# Designing a nanobody against a DUF3168 domain-containing protein

The target is a DUF3168 domain-containing protein from Sphingomonadaceae.

Target sequence: MIAQAPIVARLLAAGFNHAEGVLEFAGLSEAPRVSPALFVVPERESAGANTLGAGAVDQKITEIFNVVVVVRTERRPGAVNEALGEAIGAVETALAGWMHPDASSHCQIAGGRLLSTDGQRVAWAMSFSVSRHFRKVSQ

Starting nanobody, numbered sequentially along the chain: EVQLVESGGGLVQTGDSLRLSCAASGSIYALLDRAWFRQAPGKQRELVARVNLFGSTKYADFAKVRFTISRDTAKQTVYLQMSSLRPEDTAVYYCAVIDGDTYYWGQGTQVTVSS

This is the structural model for those sequences.
């Protein structure tokens, strides 16, 4: 899978005060109080067909990762939606069309969805797609 | 698509403990609200426990003291720790992923508690 550190660095450079890569999302009861807070989470890889024969391999690997956007709830109606929409737009601007150093394609928006809400927070997942190639010649 | 695989069910005696596990395919579905339900013969399926991404839990009254739901997001797995089991806990236990109004169900795992 592609490295999380360049994604995190890109988000921090875009002006977010908190972004981190996680392989484990053990709950947010101890998470930072910064809002918005961003978490880069791998989702999956899928491989295209091998385009070579005779034991040689060239496969396009499509990788999906998520940026989980966590926003604190506010007393004022609609304030959560405004804060969430602003954060989503900033993540889109930072990542859509960006070339990850491990990728062979530009980062593309793959979707978004509500993950969870409670009395204090909203979590939204923004899905992104990148491609890379795995190549190995038979010797 | 989401696939849910339960494990850990079986036959145990009154007073025993048992840990159920449920792995979800696809990490995004593993981040949604996760739950355990159960269905005893001749009864409706009922919530046992639910946990959200933030670690907030909800338990049925019968489960509040004896059962603990937990999740390991990195393994895409939710657990139900059951202790002090009783014959009335005998049921098929189903894990679920809750996506708004949509429920994704596993096939269920049988738990049988003998006296």
């Amino acid at each position: 899978m592609i490295a999380q550190a360049p994604i995190v660095a890109r988000l921090l450079a875009a002006g977010f005060n908190h972004a981190e890569g996680v392989l484990e999302f053990a709950g947010l009861s101890e998470a930072p109080r910064v809002s918005p807070a961003l978490f880069v989470v791998p989702e999956r890889e899928s491989a295209g067909a091998n385009t070579l024969g005779a034991g040689a391999v060239d496969q396009k690997i499509t990788e999906i990762f998520n940026v989980v956007v966590v926003v604190r709830t506010e007393r004022r109606p609609g304030a959560v939606n405004e804060a969430l929409g602003e954060a989503i737009g900033a993540v889109e601007t930072a990542l859509a069309g960006w070339m990850h150093p491990d990728a062979s394609s530009h980062c593309q928006i793959a979707g978004g969805r509500l993950l969870s809400t409670d009395g204090q927070r909203v979590a939204w997942a923004m899905s992104f797609s990148v491609s890379r190639h795995f190549r190995k010649v038979s010797q | 698509e989401v696939q849910l695989v339960e494990s850990g069910g079986g036959l145990v005696q009154t007073g025993d403990s048992l840990r159920l596990s449920c792995a979800a395919s696809g990490s995004i579905y593993a981040l949604l609200d996760r739950a355990w339900f159960r269905q005893a013969p001749g009864k409706q399926r009922e919530l046992v426990a639910r946990v959200n991404l933030f670690g907030s839990t909800k338990y049925a009254d019968f489960a509040k003291v004896r059962f603990t739901i937990s999740r390991d997001t990195a393994k895409q797995t939710v657990y139900l720790q059951m202790s002090s089991l009783r014959p009335e806990d005998t049921a098929v236990y189903y894990c679920a992923v809750i996506d708004g109004d949509t429920y994704y169900w596993g096939q269920g795992t049988q738990v049988t508690v003998s006296s």

All structures and binding outcomes here are computed predictions, and none comes from an experiment.

## Round 1: Ser56Asn + Asp99Glu

How does the Ser56Asn + Asp99Glu variant bind the target compared with the starting nanobody? It is predicted to bind more tightly, and becomes the parent sequence.

In CDR2, Ser56 has no steady partner, whereas the longer Asn56 forms a hydrogen bond with the target's Asp118. In CDR3, Glu99 keeps the salt bridge that Asp99 makes with the target's Arg113. The binder's Ser27 loses a hydrogen bond to the backbone of the target's Glu43. The new bond to Asp118 may explain the gain, but the two substitutions cannot be separated.

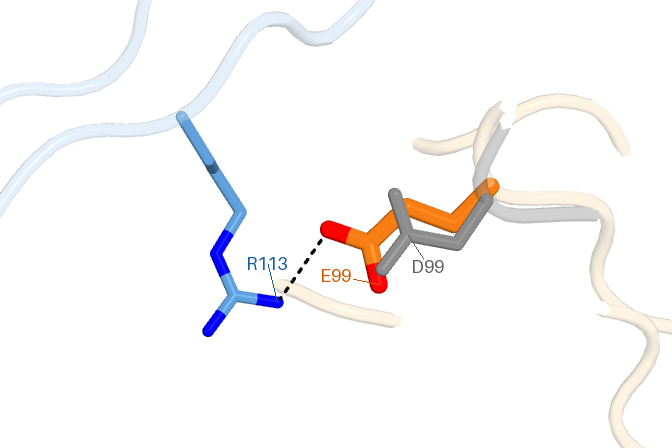
Asp99Glu beside the target's Arg113, with the old side chain in gray, the new one in orange and target residues in blue. Dashes in these pictures mark polar contacts in a single prediction; some don't hold up in repeat predictions, and the text doesn't count them.

## Round 2: Leu53Tyr + Glu99Tyr

What does Leu53Tyr + Glu99Tyr do to binding strength? Predicted strength falls sharply, so the parent sequence stays.

Leu53, in CDR2, rests against the target's hydrophobic Phe25, Leu28 and Leu115, while Glu99 pairs with its Arg113. The variant has no reliable pose to inspect. Tyrosine brings a hydroxyl to a greasy patch at 53 and removes the negative charge at 99, and either change could be costly.

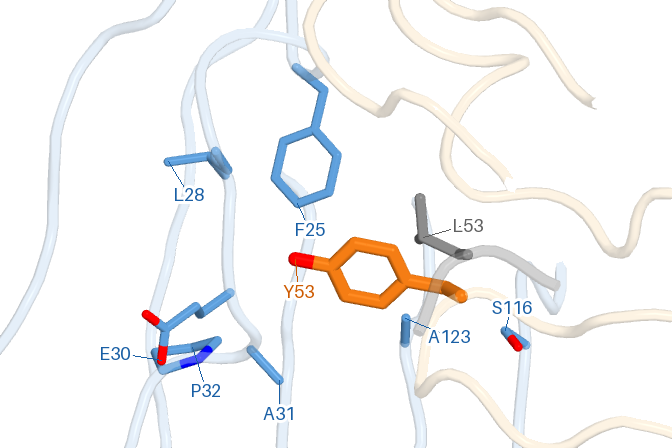
Leu53Tyr with the target's Phe25, Leu28, Ser116 and Ala123.

## Round 3: Ile28Trp

Does Ile28Trp tend to improve or spoil binding? The prediction is that it improves binding, and Trp28 is carried forward.

In CDR1, Ile28 touches the target's Glu43, Asn66, Arg113, Leu115 and Ala125. Tryptophan gives up Arg113, keeps the rest and adds Val41 and Val68. Its broad ring probably covers this nonpolar part of the target's strands more fully.

The binder's Leu53 also gains contact with the target's Ser116 and Ala123. The improvement comes despite some costs: Ser27 loses a hydrogen bond to the backbone of the target's Pro42, Leu31 leaves the target's Leu115, and Glu99 sits near the target's like-charged Glu43.

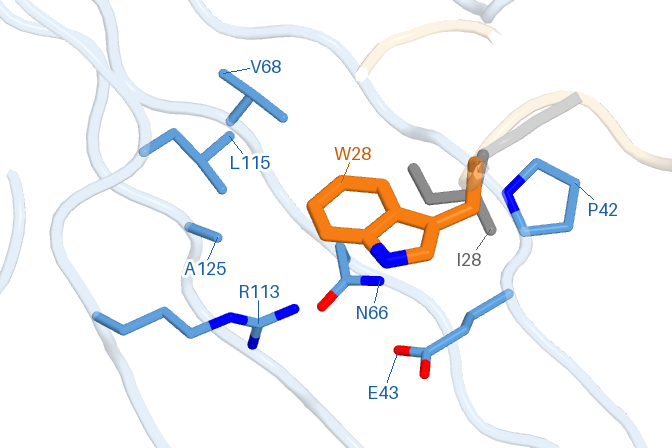
Ile28Trp, with the old binder laid onto the new pose, among the target's Glu43, Asn66, Val68, Leu115 and Ala125.

## Round 4: Leu32Phe + Leu53Phe

Would swapping the parent sequence for Leu32Phe + Leu53Phe give a better binder? Yes, it is a predicted improvement, and both substitutions stay.

In CDR1, Leu32 touches only the target's Leu115, while Phe32 also reaches Arg113. Phe53 keeps Leu53's contacts with the target's Leu115, Ser116 and Ala123, and adds Leu28, Val68 and Val70. Larger nonpolar rings seem to suit this surface, though neither can take the credit alone.

Elsewhere, the binder's framework residue Thr73 meets the target's Phe25, and Glu99 is no longer close to the target's Glu43. The binder's Trp28 loses contact with Val68, and its Asn52 loses a hydrogen bond to Ser116.

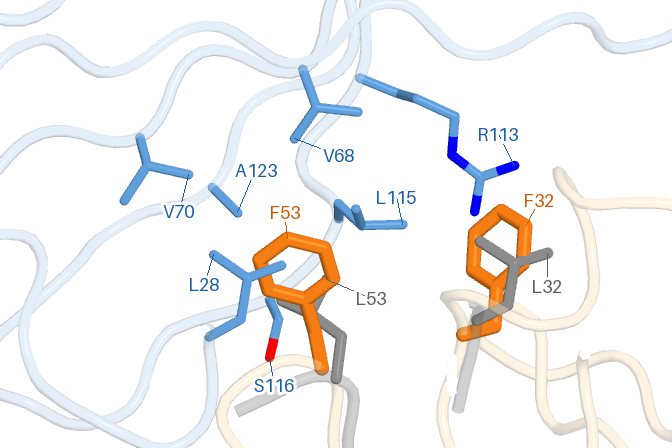
Leu32Phe + Leu53Phe against the target's Leu28, Val68, Val70, Arg113 and Leu115.

## Round 5: Leu31Arg + Glu99Gln

How does Leu31Arg + Glu99Gln compare with the parent sequence? It is expected to bind far more weakly, and is dropped.

Leu31, in CDR1, leans on the target's Val41, and Glu99 both touches and forms a salt bridge with its Arg113. The variant cannot be placed with confidence. It puts a charge at a hydrophobic contact and neutralizes one half of an ion pair, and this round cannot say which matters more.

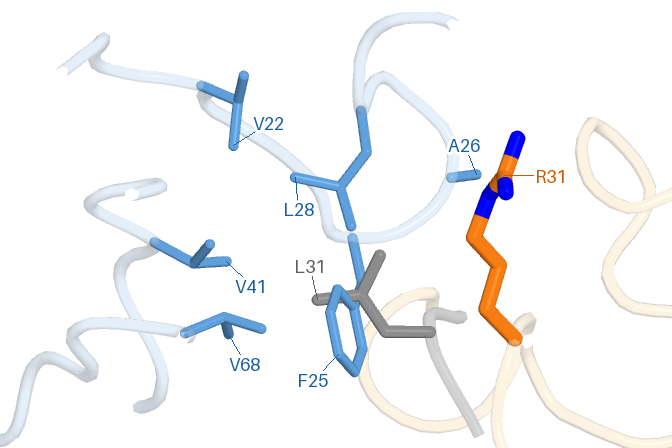
Leu31Arg near the target's Val22, Phe25, Val41 and Val68.

## Round 6: Trp28His

What is the impact of Trp28His on binding strength? The computed strength drops steeply, so tryptophan remains.

Trp28 spans the target's Val41, Glu43, Asn66 and Ala125. Histidine holds on to Glu43 alone, adding a hydrogen bond to its backbone. The binder's Ser27 loses the target's Val22, and Phe53 trades the target's Ser116 for Phe25. One hydrogen bond apparently cannot repay the surface that a smaller, more polar ring leaves uncovered.

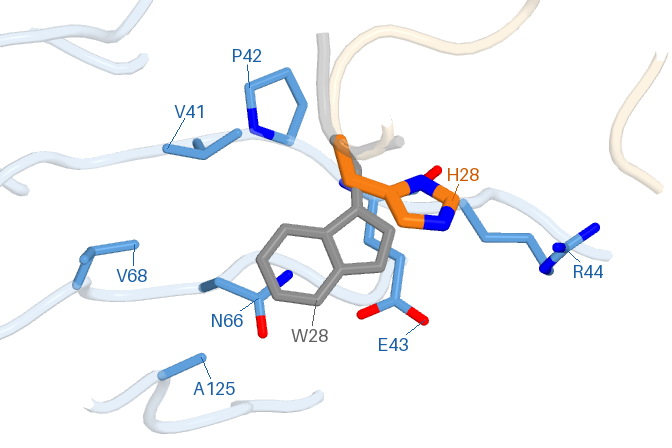
Trp28His with the target's Val41, Glu43, Asn66 and Ala125.

## Round 7: Leu31Lys + Asp33Glu

Does Leu31Lys + Asp33Glu help or harm binding? It is predicted to do considerable harm, and neither substitution is kept.

In the parent sequence, Leu31 touches the target's Val41, while its CDR1 neighbor Asp33 has no lasting contact. No dependable pose emerges for the variant. Lysine is the likelier culprit, since it again brings charge to a nonpolar spot, but Glu33 cannot be ruled out.

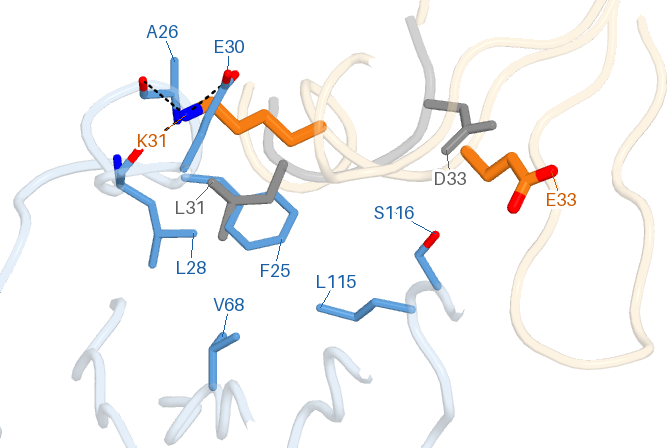
Leu31Lys + Asp33Glu near the target's Phe25, Leu28, Val68, Leu115 and Ser116.

## Round 8: Trp28Asn + Phe53Leu

Would Trp28Asn + Phe53Leu be a step up from the parent sequence? No, it is modelled as a major setback, and is set aside.

Asn28 forms hydrogen bonds with the backbone of the target's Pro42 and Glu43, but abandons Val41, Asn66 and Ala125. Leu53 keeps the target's Leu115 and Ser116 and gains Phe25, while losing Leu28, Val68, Val70 and Ala123.

The pose shifts too. The binder's Leu31 moves onto Asn66 and Val68, while its Phe32 leaves Leu115 and its Phe54 leaves Thr117. Shrinking two large side chains at once probably costs more than the new hydrogen bonds return.

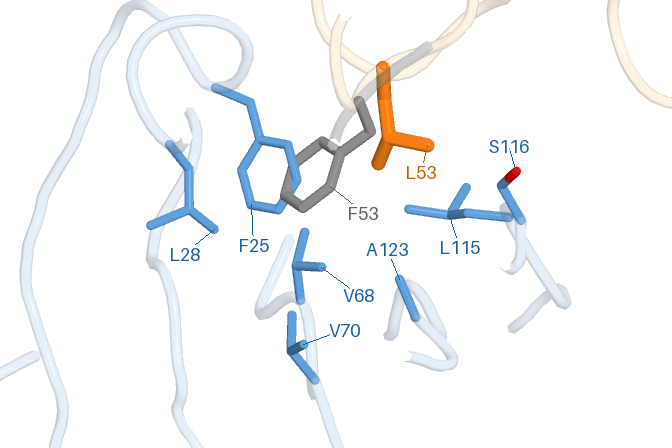
Phe53Leu among the target's Phe25, Leu28, Val68, Val70 and Leu115.

## Round 9: Asn52Gln

How well does the Asn52Gln variant bind relative to the parent sequence? It is predicted to bind more weakly, so Asn52 stays.

Asn52, in CDR2, only grazes the target's Ser116 and Thr117, and glutamine makes no steady contact at all. The longer side chain may fit the loop less well, but such faint contacts do not really explain the loss.

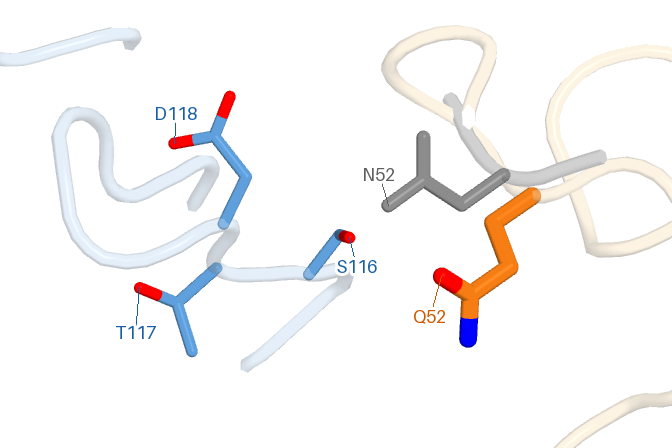
Asn52Gln beside the target's Ser116, Thr117 and Asp118.

## Round 10: Phe54Gln + Asn56Ser

How does Phe54Gln + Asn56Ser affect binding strength? Expected strength decreases greatly, and the parent sequence stands.

Phe54, in CDR2, nestles against the target's Val70, Ser116, Thr117, Asp118, Arg121, Val122 and Ala123. Asn56 by now just brushes Asp118. The variant yields no trustworthy pose. Losing the well-surrounded ring seems the more serious change, although the pair does not isolate it.

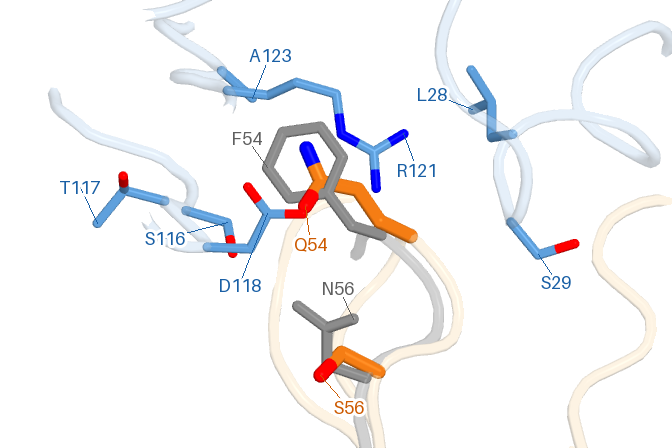
Phe54Gln + Asn56Ser, laid onto the parent's pose, with the target's Ser116, Thr117, Asp118, Arg121 and Ala123.

## Round 11: Phe54Lys

Is Phe54Lys likely to improve binding or spoil it? It spoils predicted binding badly, and phenylalanine is retained.

This time only the ring between the target's Val70, Asp118 and Ala123 is replaced, and again no convincing pose results. Lysine might seem a natural partner for Asp118, but the target's Arg121 is also close. The site appears to need a flat, nonpolar face, which neither lysine nor glutamine supplies.

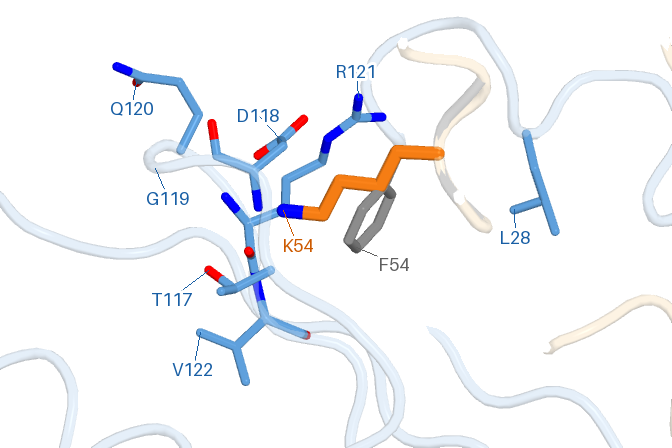
Phe54Lys, laid onto the parent's pose, near the target's Thr117, Asp118, Arg121 and Val122.

## Round 12: Leu31Arg

Would Leu31Arg on its own improve on the parent sequence? No, the prediction is a large step backward, and Leu31 stays.

Leucine's contact with the target's Val41 again gives way to an uncertain pose, even with Glu99 intact. Arginine alone is therefore enough for a loss like that of round 5, which leaves the effect of Gln99 unknown. A long, charged side chain is probably hard to accommodate on this hydrophobic surface.

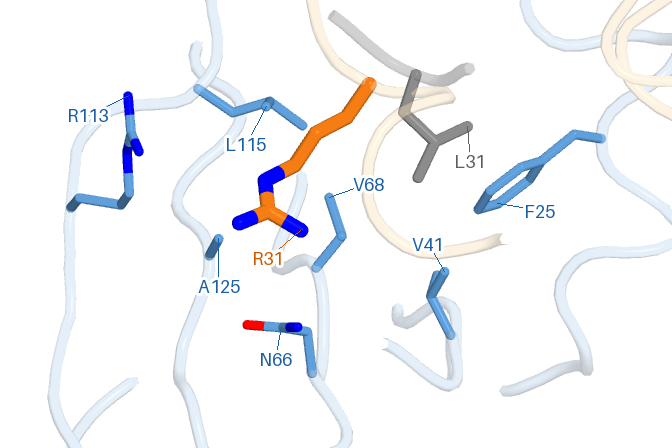
Leu31Arg, laid onto the parent's pose, among the target's Phe25, Val41, Val68 and Leu115.

## Round 13: Trp28Lys + Leu31Met

How does Trp28Lys + Leu31Met bind compared with the parent sequence? Its computed binding is much weaker, so it goes no further.

Lys28 touches the target's Glu43 and makes a backbone-to-backbone hydrogen bond with Pro42, but loses tryptophan's contacts with Val41, Asn66 and Ala125. Met31 keeps the target's Val41 and adds Asn66, Val68 and Leu115. The binder's Ser27 loses Val22, and its Phe53 loses Val70 and Ser116. Given round 6, the missing tryptophan is the likely cause, and methionine's own effect remains open.

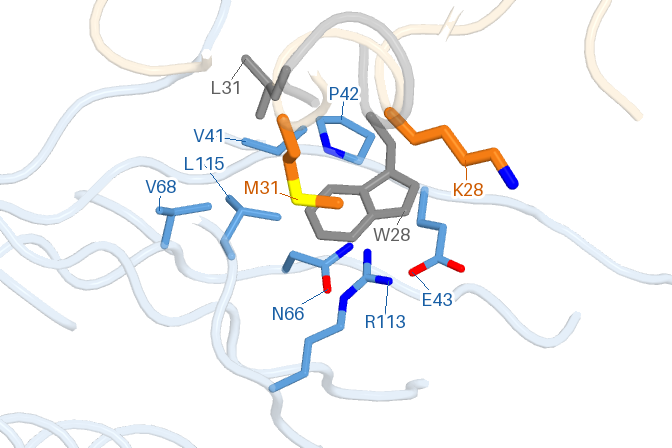
Trp28Lys + Leu31Met with the target's Val41, Pro42, Glu43, Asn66 and Val68.

## Round 14: Ser27Ala + Glu99Asp

What happens to binding strength with Ser27Ala + Glu99Asp? Predicted strength increases, and this variant becomes the parent sequence.

In CDR1, Ala27 touches the target's Val22 just as serine does. Asp99, the starting residue, keeps the salt bridge to the target's Arg113 without glutamate's additional packing. The binder's Phe54 also gains the target's Leu28. Alanine may be a better neighbor for valine than serine is, but these small contact changes do not settle which substitution helps.

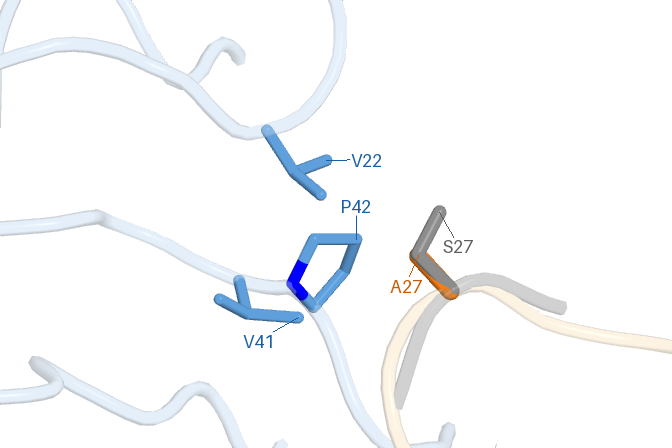
Ser27Ala beside the target's Val22, Val41 and Pro42.

## Round 15: Phe53Asp

Does Phe53Asp tend to tighten or loosen the nanobody's hold on the target? It is predicted to loosen it greatly, so Phe53 remains.

Phe53 lies among the target's Phe25, Leu28, Val68, Val70, Leu115, Ser116 and Ala123. With aspartate, the complex has no credible pose. A small, charged group would both leave this mostly hydrophobic patch unfilled and be costly to bury, which probably explains the loss.

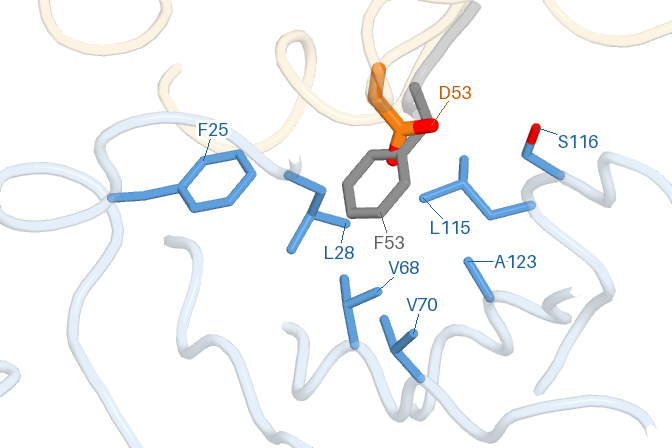
Phe53Asp, laid onto the parent's pose, among the target's Phe25, Leu28, Val68, Val70 and Leu115.

## The resulting design

The best design overall comes from round 14 and carries Ser27Ala + Ile28Trp + Leu32Phe + Leu53Phe + Ser56Asn. It is predicted to bind far better than the starting nanobody, with a confidently modelled interface.

Final sequence: EVQLVESGGGLVQTGDSLRLSCAASGAWYALFDRAWFRQAPGKQRELVARVNFFGNTKYADFAKVRFTISRDTAKQTVYLQMSSLRPEDTAVYYCAVIDGDTYYWGQGTQVTVSS

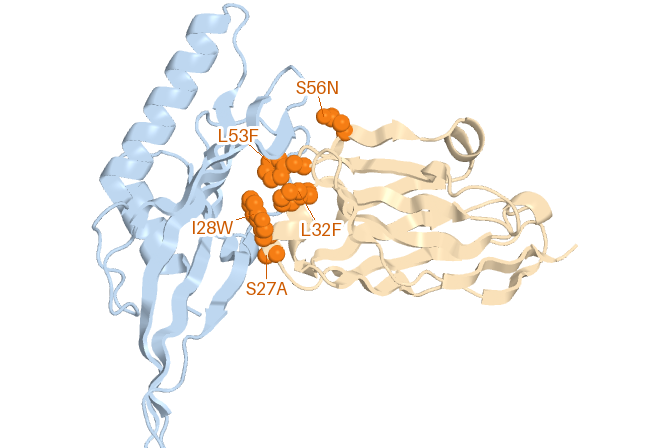
The whole final complex, with the target in pale blue, the binder in pale orange and side chains that differ from the start as orange spheres.

## What this target wants from a binder

The predictions favor large aromatic side chains in CDR1 and CDR2, spread over the target's strands. The binder's Trp28 covers Val41, Glu43, Asn66 and Ala125. Its Phe53 fills the hydrophobic patch around Phe25, Leu28, Val68, Val70 and Leu115, and its Phe54 lies along Ser116 to Asp118 and Arg121 to Ala123.

Around this core, they favor a nonpolar residue at binder position 31, where leucine meets the target's Phe25 and Val41, and asparagine over glutamine at 52. Phe32, Ala27 and Asn56 each arrive in a successful pair, so their individual value is less certain. Every retained design has an acid at 99, either aspartate or glutamate, paired with the target's Arg113, although that charge is never removed on its own.

The predictions argue against charged or polar replacements at binder positions 28, 31, 53 and 54, and against trading broad nonpolar contact for hydrogen bonds to the target's backbone.